Substitutions in a minibinder against a Burkholderiales dehydrogenase

The target is a dehydrogenase from Burkholderiales, or possibly one domain of it.

Target sequence: MTTAIPRTPQAFNAASASAEEAAVCEPIEQYFRGHANDDVAFMRQAFLPTAHIESMREGVFTSWPRETYGERFKGTPAADEATRRRTIDWIDVHGNAACAKITLVHGATTFTDYFVLLKTAEGWKIANKAFHGQPT

Starting binder sequence: MSASRRSRRMEYTTTPSGQRSLTVSLSARDRRNPEVARAALAFIERQLRRYPDDDLRGLRALRAALLAFLRR

Computed backbone of the complex, before any changes:
């Protein structure tokens, strides 16, 4: 019907947002492989260098820069890796920004992660992780 | 309306033998959207290329469906 070219910058396209949701899976899949293999190289690919991994537990705030968080990955997969499950629950994309909810069932503890993500020249990256752990 | 209503699921597991497994779900609406189908195919093709020893049967099935859609 309409053939007019908009005079303003192109509005966000719902189809383009859905296509970007597929692309947002990339850094999150890398994050999952980092956990599965206990391998910091995947975490460095998934997270921006400036990213922080943050939580509140019993009123105590913890904030780890990506490199401090990465020191926890030793290349030794958990003995119970075959019981662990990791999912993207949802992704929400607008333009070059996104957020996502993640569930990690890691043995006796289930973590909920909330990611904020940005699209960079090198693809989507995790800019921040806020998380909460609870008994499974 | 809200973009959260178009969320998709991805699940990553490991078999008892240690084989990694990844699945991705797309809604019926997304499977019939060419831009989404092409983006999902790009992701799937990277997974198949990078991880040939993984259990990616679900991704292969989804790839076949998306390719069939795009050929019409």
């Amino acid at each position: 019907m309409t053939t007019a070219i908009p005079r303003t910058p192109q509005a966000f396209n719902a189809a383009s947002a859905s296509a970007e949701e597929a692309a947002v899976c990339e850094p999150i899949e890398q994050y999952f492989r980092g956990h599965a293999n206990d391998d910091v190289a995947f975490m460095r690919q998934a997270f921006l260098p400036t990213a922080h991994i943050e939580s509140m537990r019993e009123g105590v705030f913890t904030s780890w820069p990506r490199e401090t968080y990465g020191e926890r990955f030793k290349g030794t997969p958990a003995a119970d890796e075959a019981t662990r499950r990791r999912t993207i629950d949802w992704i929400d994309v607008h333009g070059n920004a996104a957020c996502a909810k993640i569930t990690l069932v890691h043995g006796a503890t289930t973590f909920t992660d909330y990611f904020v993500l940005l699209k960079t020249a090198e693809g989507w990256k995790i800019a921040n992780k806020a998380f909460h752990g609870q008994p499974t | 309306m809200s973009a959260s209503r178009r969320s998709r699921r991805m699940e990553y597991t490991t078999t008892p033998s240690g084989q990694r497994s990844l699945t991705v779900s797309l809604s019926a609406r997304d499977r019939r959207n060419p831009e989404v189908a092409r983006a999902a195919l790009a992701f799937i093709e990277r997974q198949l290329r990078r991880y040939p020893d993984d259990d990616l049967r679900g991704l292969r099935a989804l790839r076949a469906a998306l390719l069939a859609f795009l050929r019409r």

All structures and binding outcomes here are computed predictions, and none has been measured.

Mutant 1. Once V36D is made in the binder, the predicted interaction with the target is undermined. V36, on the binder's third helix, rests against the target's S18 and A19. Aspartate adds a hydrogen bond to S18 but loses A19, and the binder's M10 and F43 each give up some packing. A charged group probably suits this small patch less well than a compact hydrophobic one. We keep the starting design.

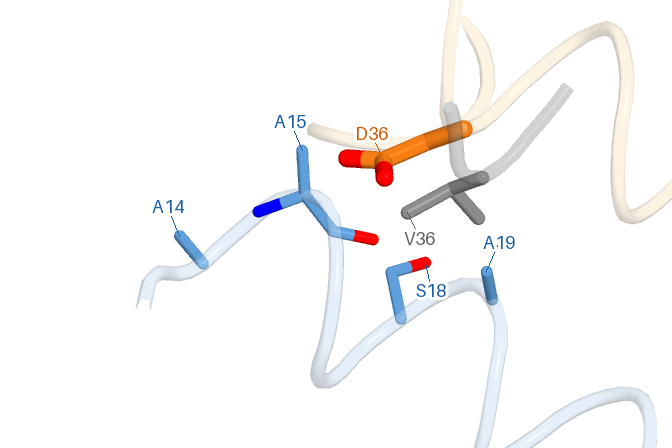
V36D near the target's S18 and A19, with the old side chain in gray, the new one in orange and target residues in blue. These views use one predicted model apiece and draw its polar contacts as dashes; the text counts only contacts that most of the models share.

Mutant 2. If we introduce E11T, the prediction is steady binding. E11, on the binder's first strand, lies against the target's T87. Threonine hydrogen-bonds to T87 instead and leans on the target's R85. Its branched side chain generally suits a strand, but the new contacts bring no clear advantage, so the substitution is not carried forward.

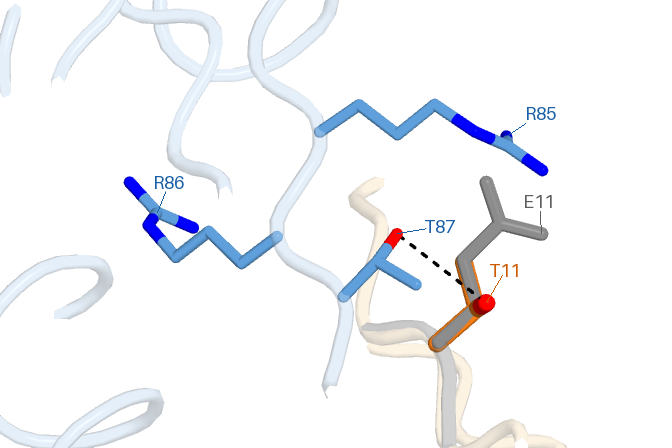
E11T beside the target's R85, R86 and T87.

Mutant 3. Owing to R6Y and S7I together, the modelled complex weakens greatly. R6, in the binder's first helix, has no steady contact, and S7, in the following loop, only grazes the target's D89. Both new side chains merely brush D89. These contacts do not explain so large a drop, and we keep the starting design.

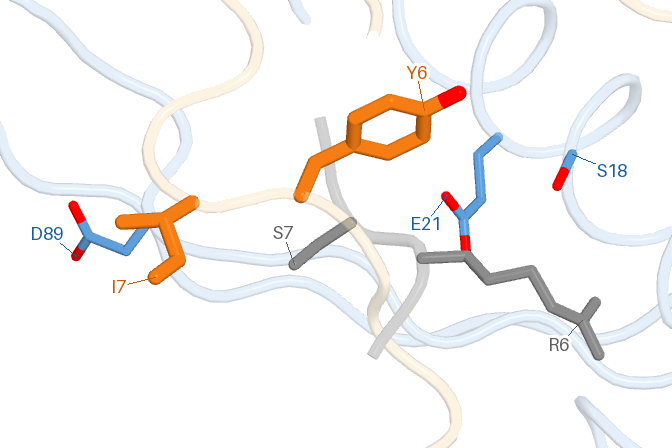
R6Y and S7I near the target's S18, E21 and D89, with the old binder laid onto the new pose.

Mutant 4. Once R6K, R8V, E11R and N33D are made, the predicted interaction is severely undermined. K6 reaches the target's W90, loop residue V8 settles against the target's E21, A22 and C25, and D33 makes no steady contact. R11 keeps its contact with the target's T87 but brings a positive charge close to the target's R85. That repulsion may outweigh the new packing, although no substitution is tested alone. None is kept.

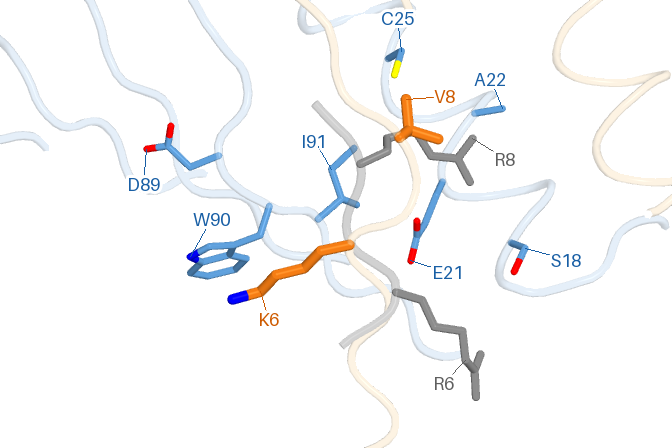
R8V and R6K among the target's E21, A22, C25 and W90.

Mutant 5. If we introduce Y12F, R20A, D30F and F43Y, we expect far looser binding. In the starting design, Y12 lies on the target's F32, R33 and A36, and F43 covers its C25, E26 and E29. R20 bonds to the target's A36, N37 and E81, which alanine's side chain cannot do, while D30 sits near the like-charged target residue E21. The mutant cannot be placed reliably on the target, so we cannot tell which change matters. We discard the set.

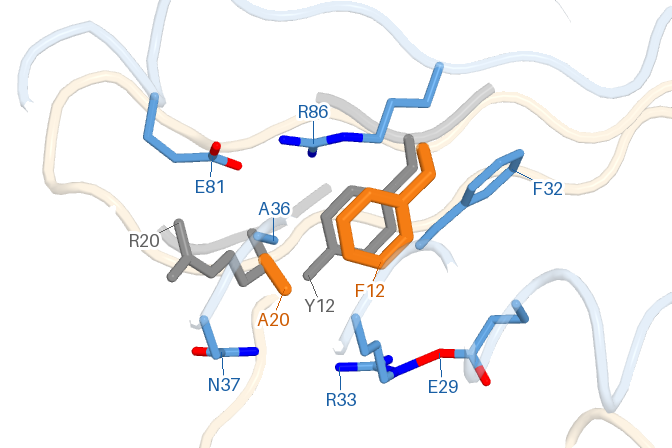
Y12F and R20A with the target's F32, R33, A36, N37 and E81.

Mutant 6. Owing to R9Y and D54W, the complex is predicted to weaken sharply. R9, on the first strand, only skims the target's I88 and D89, whereas loop residue D54 forms a salt bridge with the target's R33. Tryptophan cannot supply that charge, which may contribute, but the mutant has no dependable pose to inspect. The starting design stays.

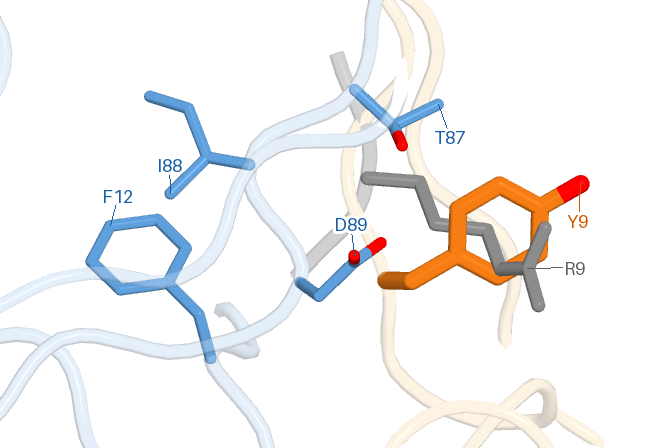
R9Y near the target's T87, I88 and D89.

Mutant 7. Once L22F is made, the modelled interaction is badly undermined. L22, on the binder's second strand, hardly reaches the target's E29, and with phenylalanine there the binder's placement becomes uncertain. So slight a contact does not explain the loss. Perhaps the larger ring disturbs the binder's own packing. We retain leucine.

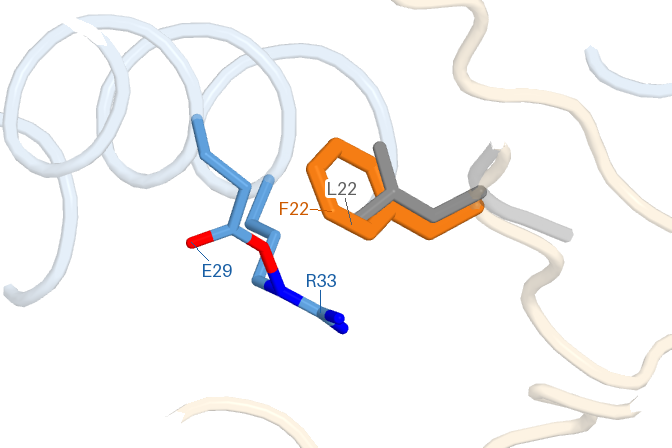
L22F near the target's E29 and R33.

Mutant 8. If we introduce Y12F alone, the prediction is tighter binding. Like tyrosine, phenylalanine lies against the target's F32, R33 and A36 and keeps the backbone hydrogen bond to its R86. Removing the hydroxyl may suit this largely nonpolar pocket, though the contacts show no gain, and the binder's R20 even loses its salt bridge to the target's E81. This becomes the best design so far, and shows that a substitution can help despite having appeared in an unfavorable group, mutant 5.

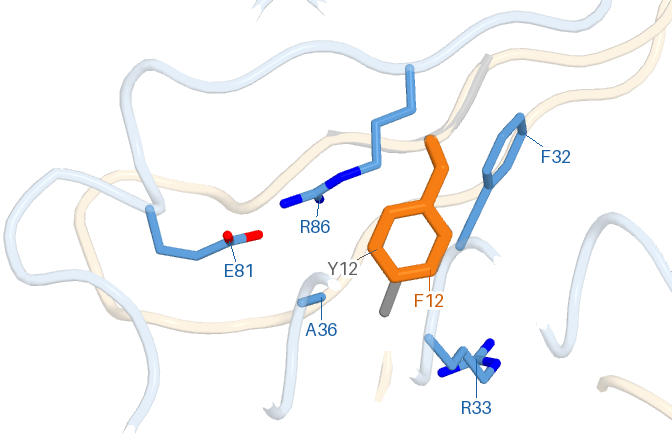
Y12F beside the target's F32, R33, A36 and R86.

Mutant 9. Owing to V36L, the predicted complex weakens relative to the best design so far. Leucine touches the target's S18 just as valine does, but the binder's neighboring E35 loses its contact with the target's A19. Since aspartate also fares worse here, the position seems to need valine's compact shape as well as its nonpolar character. V36 stays.

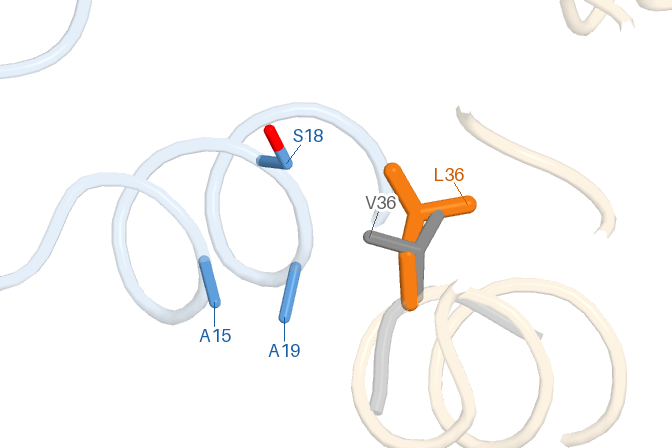
V36L facing the target's A15, S18 and A19.

Mutant 10. Once S7G, R20Q, V24M and A65E are made, the predicted interaction is strengthened. On the second strand, Q20 gives up arginine's contacts with the target's A36, keeps a hydrogen bond to its N37 and adds one to its R33. A neutral amide is plausibly a better neighbor for R33 than another arginine. M24 reaches the target's C25, which the shorter valine does not. G7 only brushes the target's D89, and E65, in the fourth helix, has no steady contact. The credit belongs to the group, and all four are carried forward.

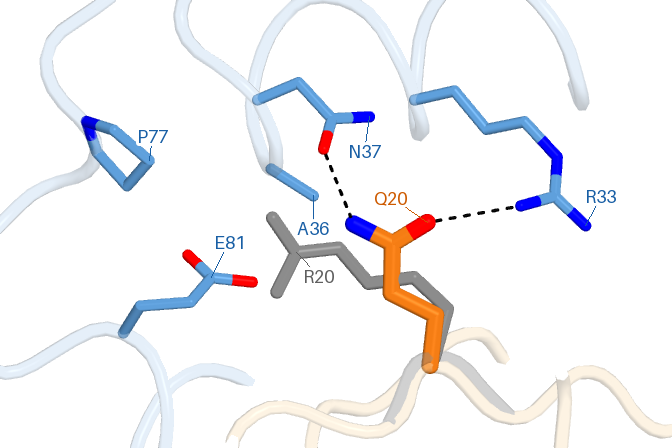
R20Q with the target's R33, A36, N37 and E81.

Mutant 11. If we introduce R8I and F69E, we expect tighter binding. R8 lies on the target's T87, close to the positive charge of its R85. I8 instead nestles against the target's E21 and A22, with a backbone hydrogen bond to E21. The binder's E11 now forms a salt bridge with R85, while its R9 loses a salt bridge with E21 and some contact with the target's I88. Position 69 makes no steady contact before or after. Relief of the repulsion is a plausible but unisolated cause, and both substitutions join the best design so far.

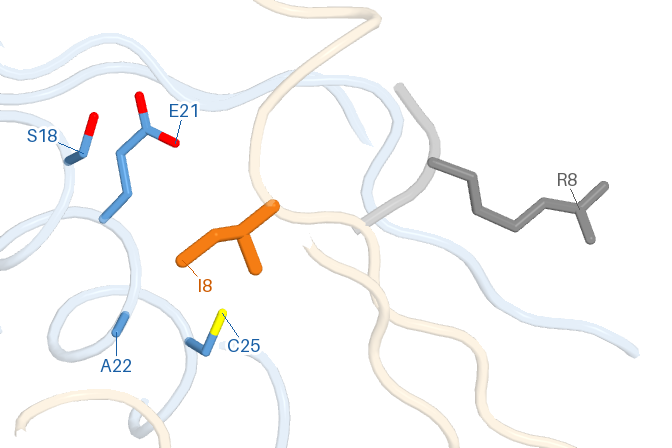
R8I near the target's E21, A22 and C25, with the old binder laid onto the new pose.

Mutant 12. Owing to F12Y and L22F, the modelled complex weakens greatly. Y12 keeps phenylalanine's contacts and adds a hydrogen bond to the target's R33, and F22 presses on the target's E29. However, the binder's Q47 trades its hydrogen bonds to E29 and R33 for one to the target's E26. The result agrees with mutants 7 and 8, which favor L22 and F12 separately, and we keep both of those residues.

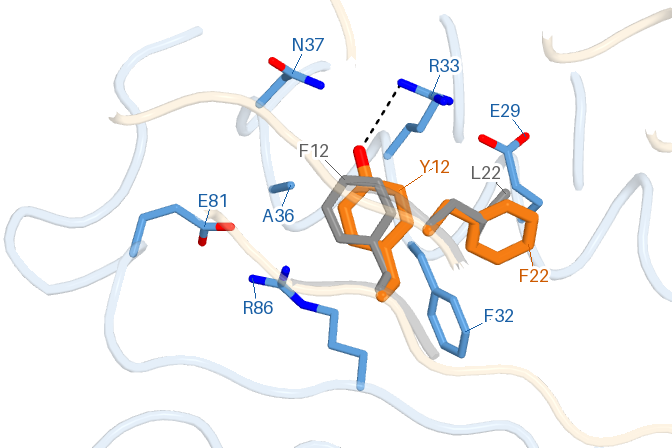
F12Y and L22F around the target's E29, F32, R33 and A36.

Mutant 13. Once D30Q and D54P are made, the predicted interaction is undermined. In the second helix, Q30 retains aspartate's hydrogen bond to the target's S18 and adds one to its E21. Proline, though, removes the salt bridge to the target's R33, and the binder's Q47 loses its bonds to the target's E29 and R33. The losses around R33 probably outweigh the gain, and the pair is dropped.

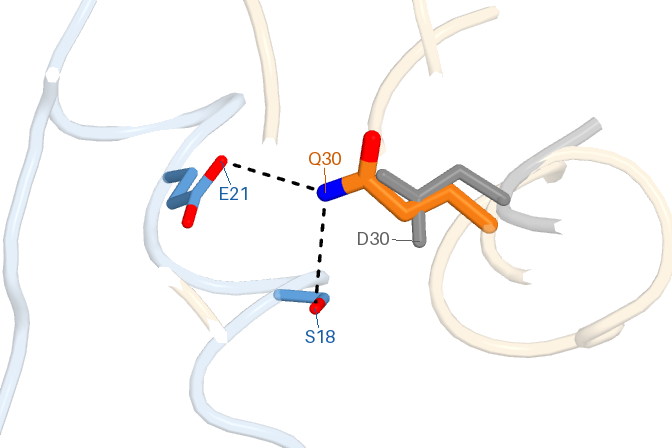
D30Q beside the target's S18 and E21.

Mutant 14. If we introduce E11L, A40N, F43W and R46S, predicted binding holds steady. On the third helix, W43 keeps phenylalanine's contacts, extends to the target's A22 and hydrogen-bonds to its E26, while N40, like alanine, scarcely meets A22. L11 and S46 give up salt bridges to the target's R85 and E26, respectively, although L11 still lies against R85 and T87. Gains and losses may cancel, and the best design so far is unchanged.

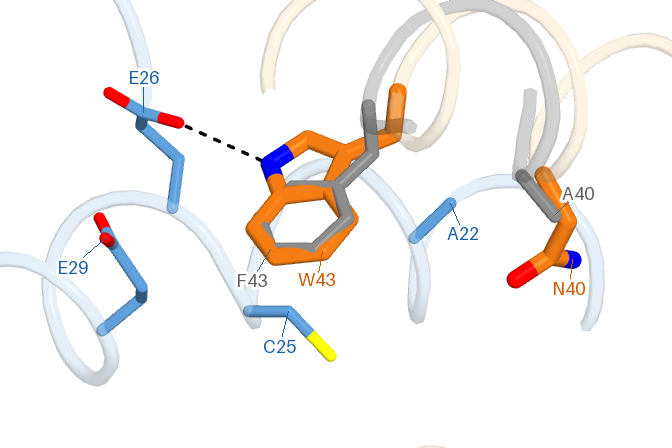
F43W and A40N along the target's A22, C25, E26 and E29.

Mutant 15. Owing to I8W, R9Y, N33L and Q47D, the complex is expected to weaken. W8 spreads over the target's E21, A22 and C25, Y9 exchanges a hydrogen bond to the target's I88 for packing on its T87, and L33 has no steady contact. D47 replaces glutamine's hydrogen bonds to the target's E29 and R33 with a negative charge near its E26 and E29. That repulsion is the likeliest culprit, though it is not tested alone. We keep none of the four.

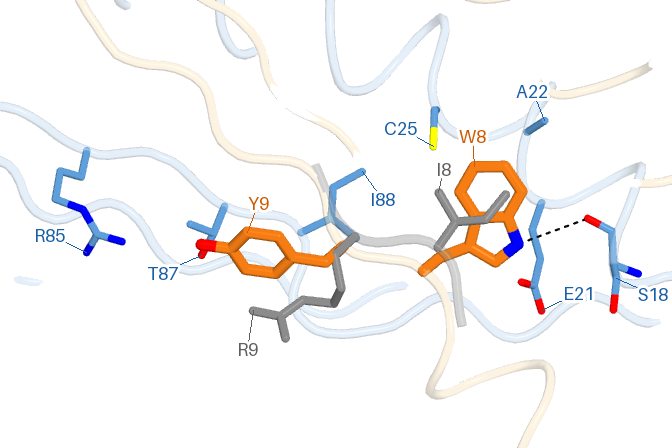
I8W and R9Y with the target's E21, A22, C25, T87 and I88.

Mutant 16. Once T13I and L22F are made, the modelled interaction is undermined. I13 rests on the target's R85 as threonine does. F22 again meets the target's E29, while the binder's F43 loses contact with E29 and its M10 loses the target's I28. The ring may crowd better-placed neighbors, which fits the poor showing of every mutant containing L22F. The pair is set aside.

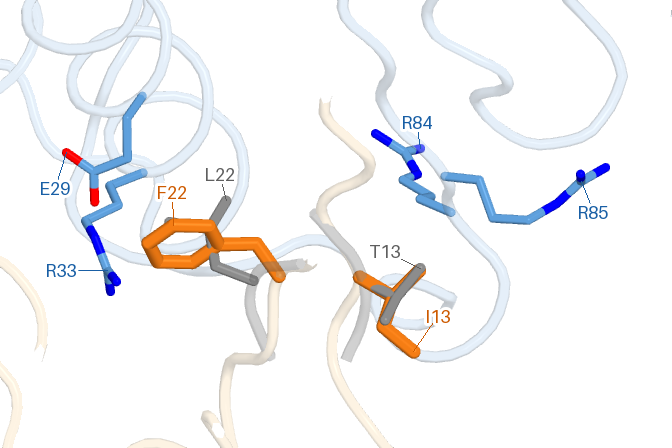
T13I and L22F near the target's E29, R33 and R85.

Mutant 17. If we introduce I8V, F12L, A40F and Y51F, we expect about the same binding. L12 keeps the target's F32, R33 and R86 but no longer reaches its A36. V8 holds the backbone bond to the target's E21 and trades A22 for C25 and I91. F40 covers the target's E21 and A22, and loop residue F51 adds the target's F42 to its contact with R33. The extra hydrophobic contact brings no net gain, so nothing is carried forward.

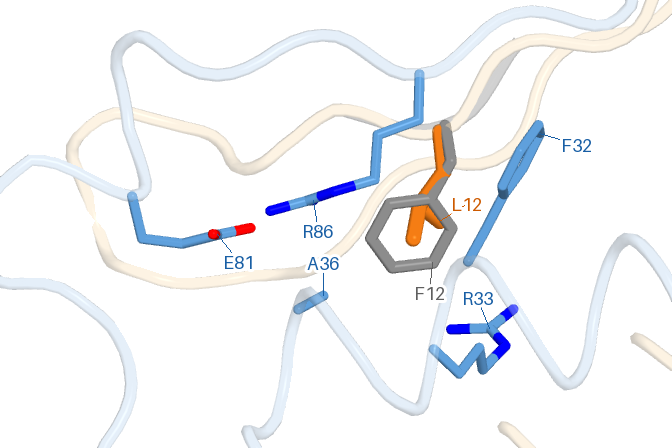
F12L beside the target's F32, R33, A36 and R86.

Mutant 18. Owing to F12L and D30N, the predicted complex changes but holds about as well as before. L12 again loses the target's A36 while keeping its other contacts, and N30 gives up aspartate's hydrogen bond to the target's S18. Together with mutant 17, this suggests that position 12 can manage with a large nonpolar side chain that lacks a ring. With no improvement, we retain F12 and D30.

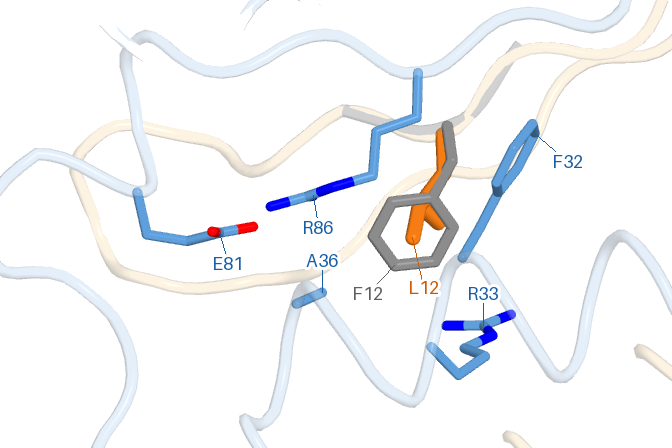
F12L with the target's F32, R33 and A36.

Mutant 19. Once M10V, E35Q, F43Y and D54E are made, the predicted interaction is undermined. M10, on the first strand, spans the target's C25, I28, E29, F32 and I88. Valine keeps the backbone bond to I88 but reaches only C25 and I88. Y43 also loses the target's E29, whereas E54 preserves the salt bridge to its R33 and Q35 stays marginal. The shorter side chain at position 10 probably leaves a hydrophobic pocket underfilled, though other changes may contribute. The set is dropped.

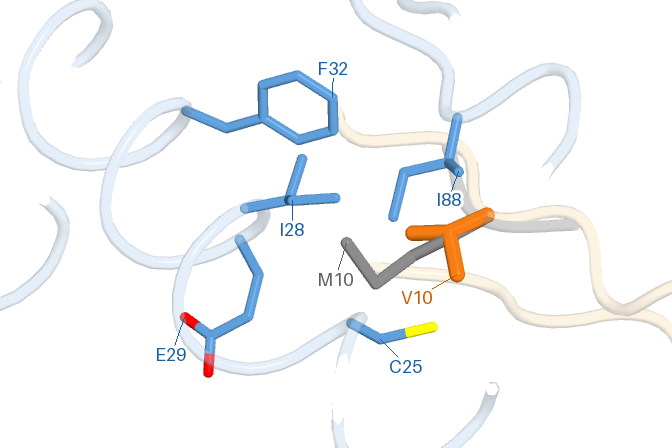
M10V among the target's C25, I28, E29, F32 and I88.

The overall best design is mutant 11, which carries S7G, R8I, Y12F, R20Q, V24M, A65E and F69E. It is predicted to bind far better than the starting design, and its interface is modelled with confidence.

Final binder sequence: MSASRRGIRMEFTTTPSGQQSLTMSLSARDRRNPEVARAALAFIERQLRRYPDDDLRGLRALRAELLAELRR

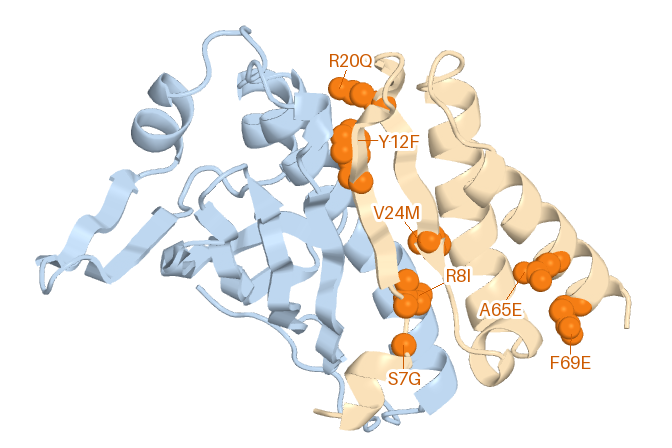
The whole final complex, with the target in pale blue, the binder in pale orange and the side chains that differ from the start as orange spheres.

For this target, the predictions favor a binder strand that pairs with the backbone of the target's I88 and R86 through binder positions 10 and 12. Position 10 appears to need a long hydrophobic side chain such as methionine. Position 12 favors phenylalanine over tyrosine, with leucine tolerated in the combinations tried. Nearby, the best design places isoleucine at position 8 against the target's E21 and A22, methionine at 24 against its C25, and neutral glutamine at 20 by its R33 and N37, although each arrived as part of a group.

On the binder's third helix, the predictions favor compact valine at 36 and an aromatic ring at 43 over the target's C25, E26 and E29. Complementary polar groups complete the interface: the binder's R46 and R50 pair with the target's E26, Q47 bonds to the target's E29 and R33, and D54 pairs with R33. The salt bridges from binder positions 11 and 46 seem replaceable when other contacts compensate.

The predictions most clearly disfavor phenylalanine at binder position 22 and aspartate or leucine at 36. Evidence from grouped substitutions also argues against shortening M10, removing the charge at 54, placing a positive charge beside the target's R85, or placing a negative one beside its E26 and E29.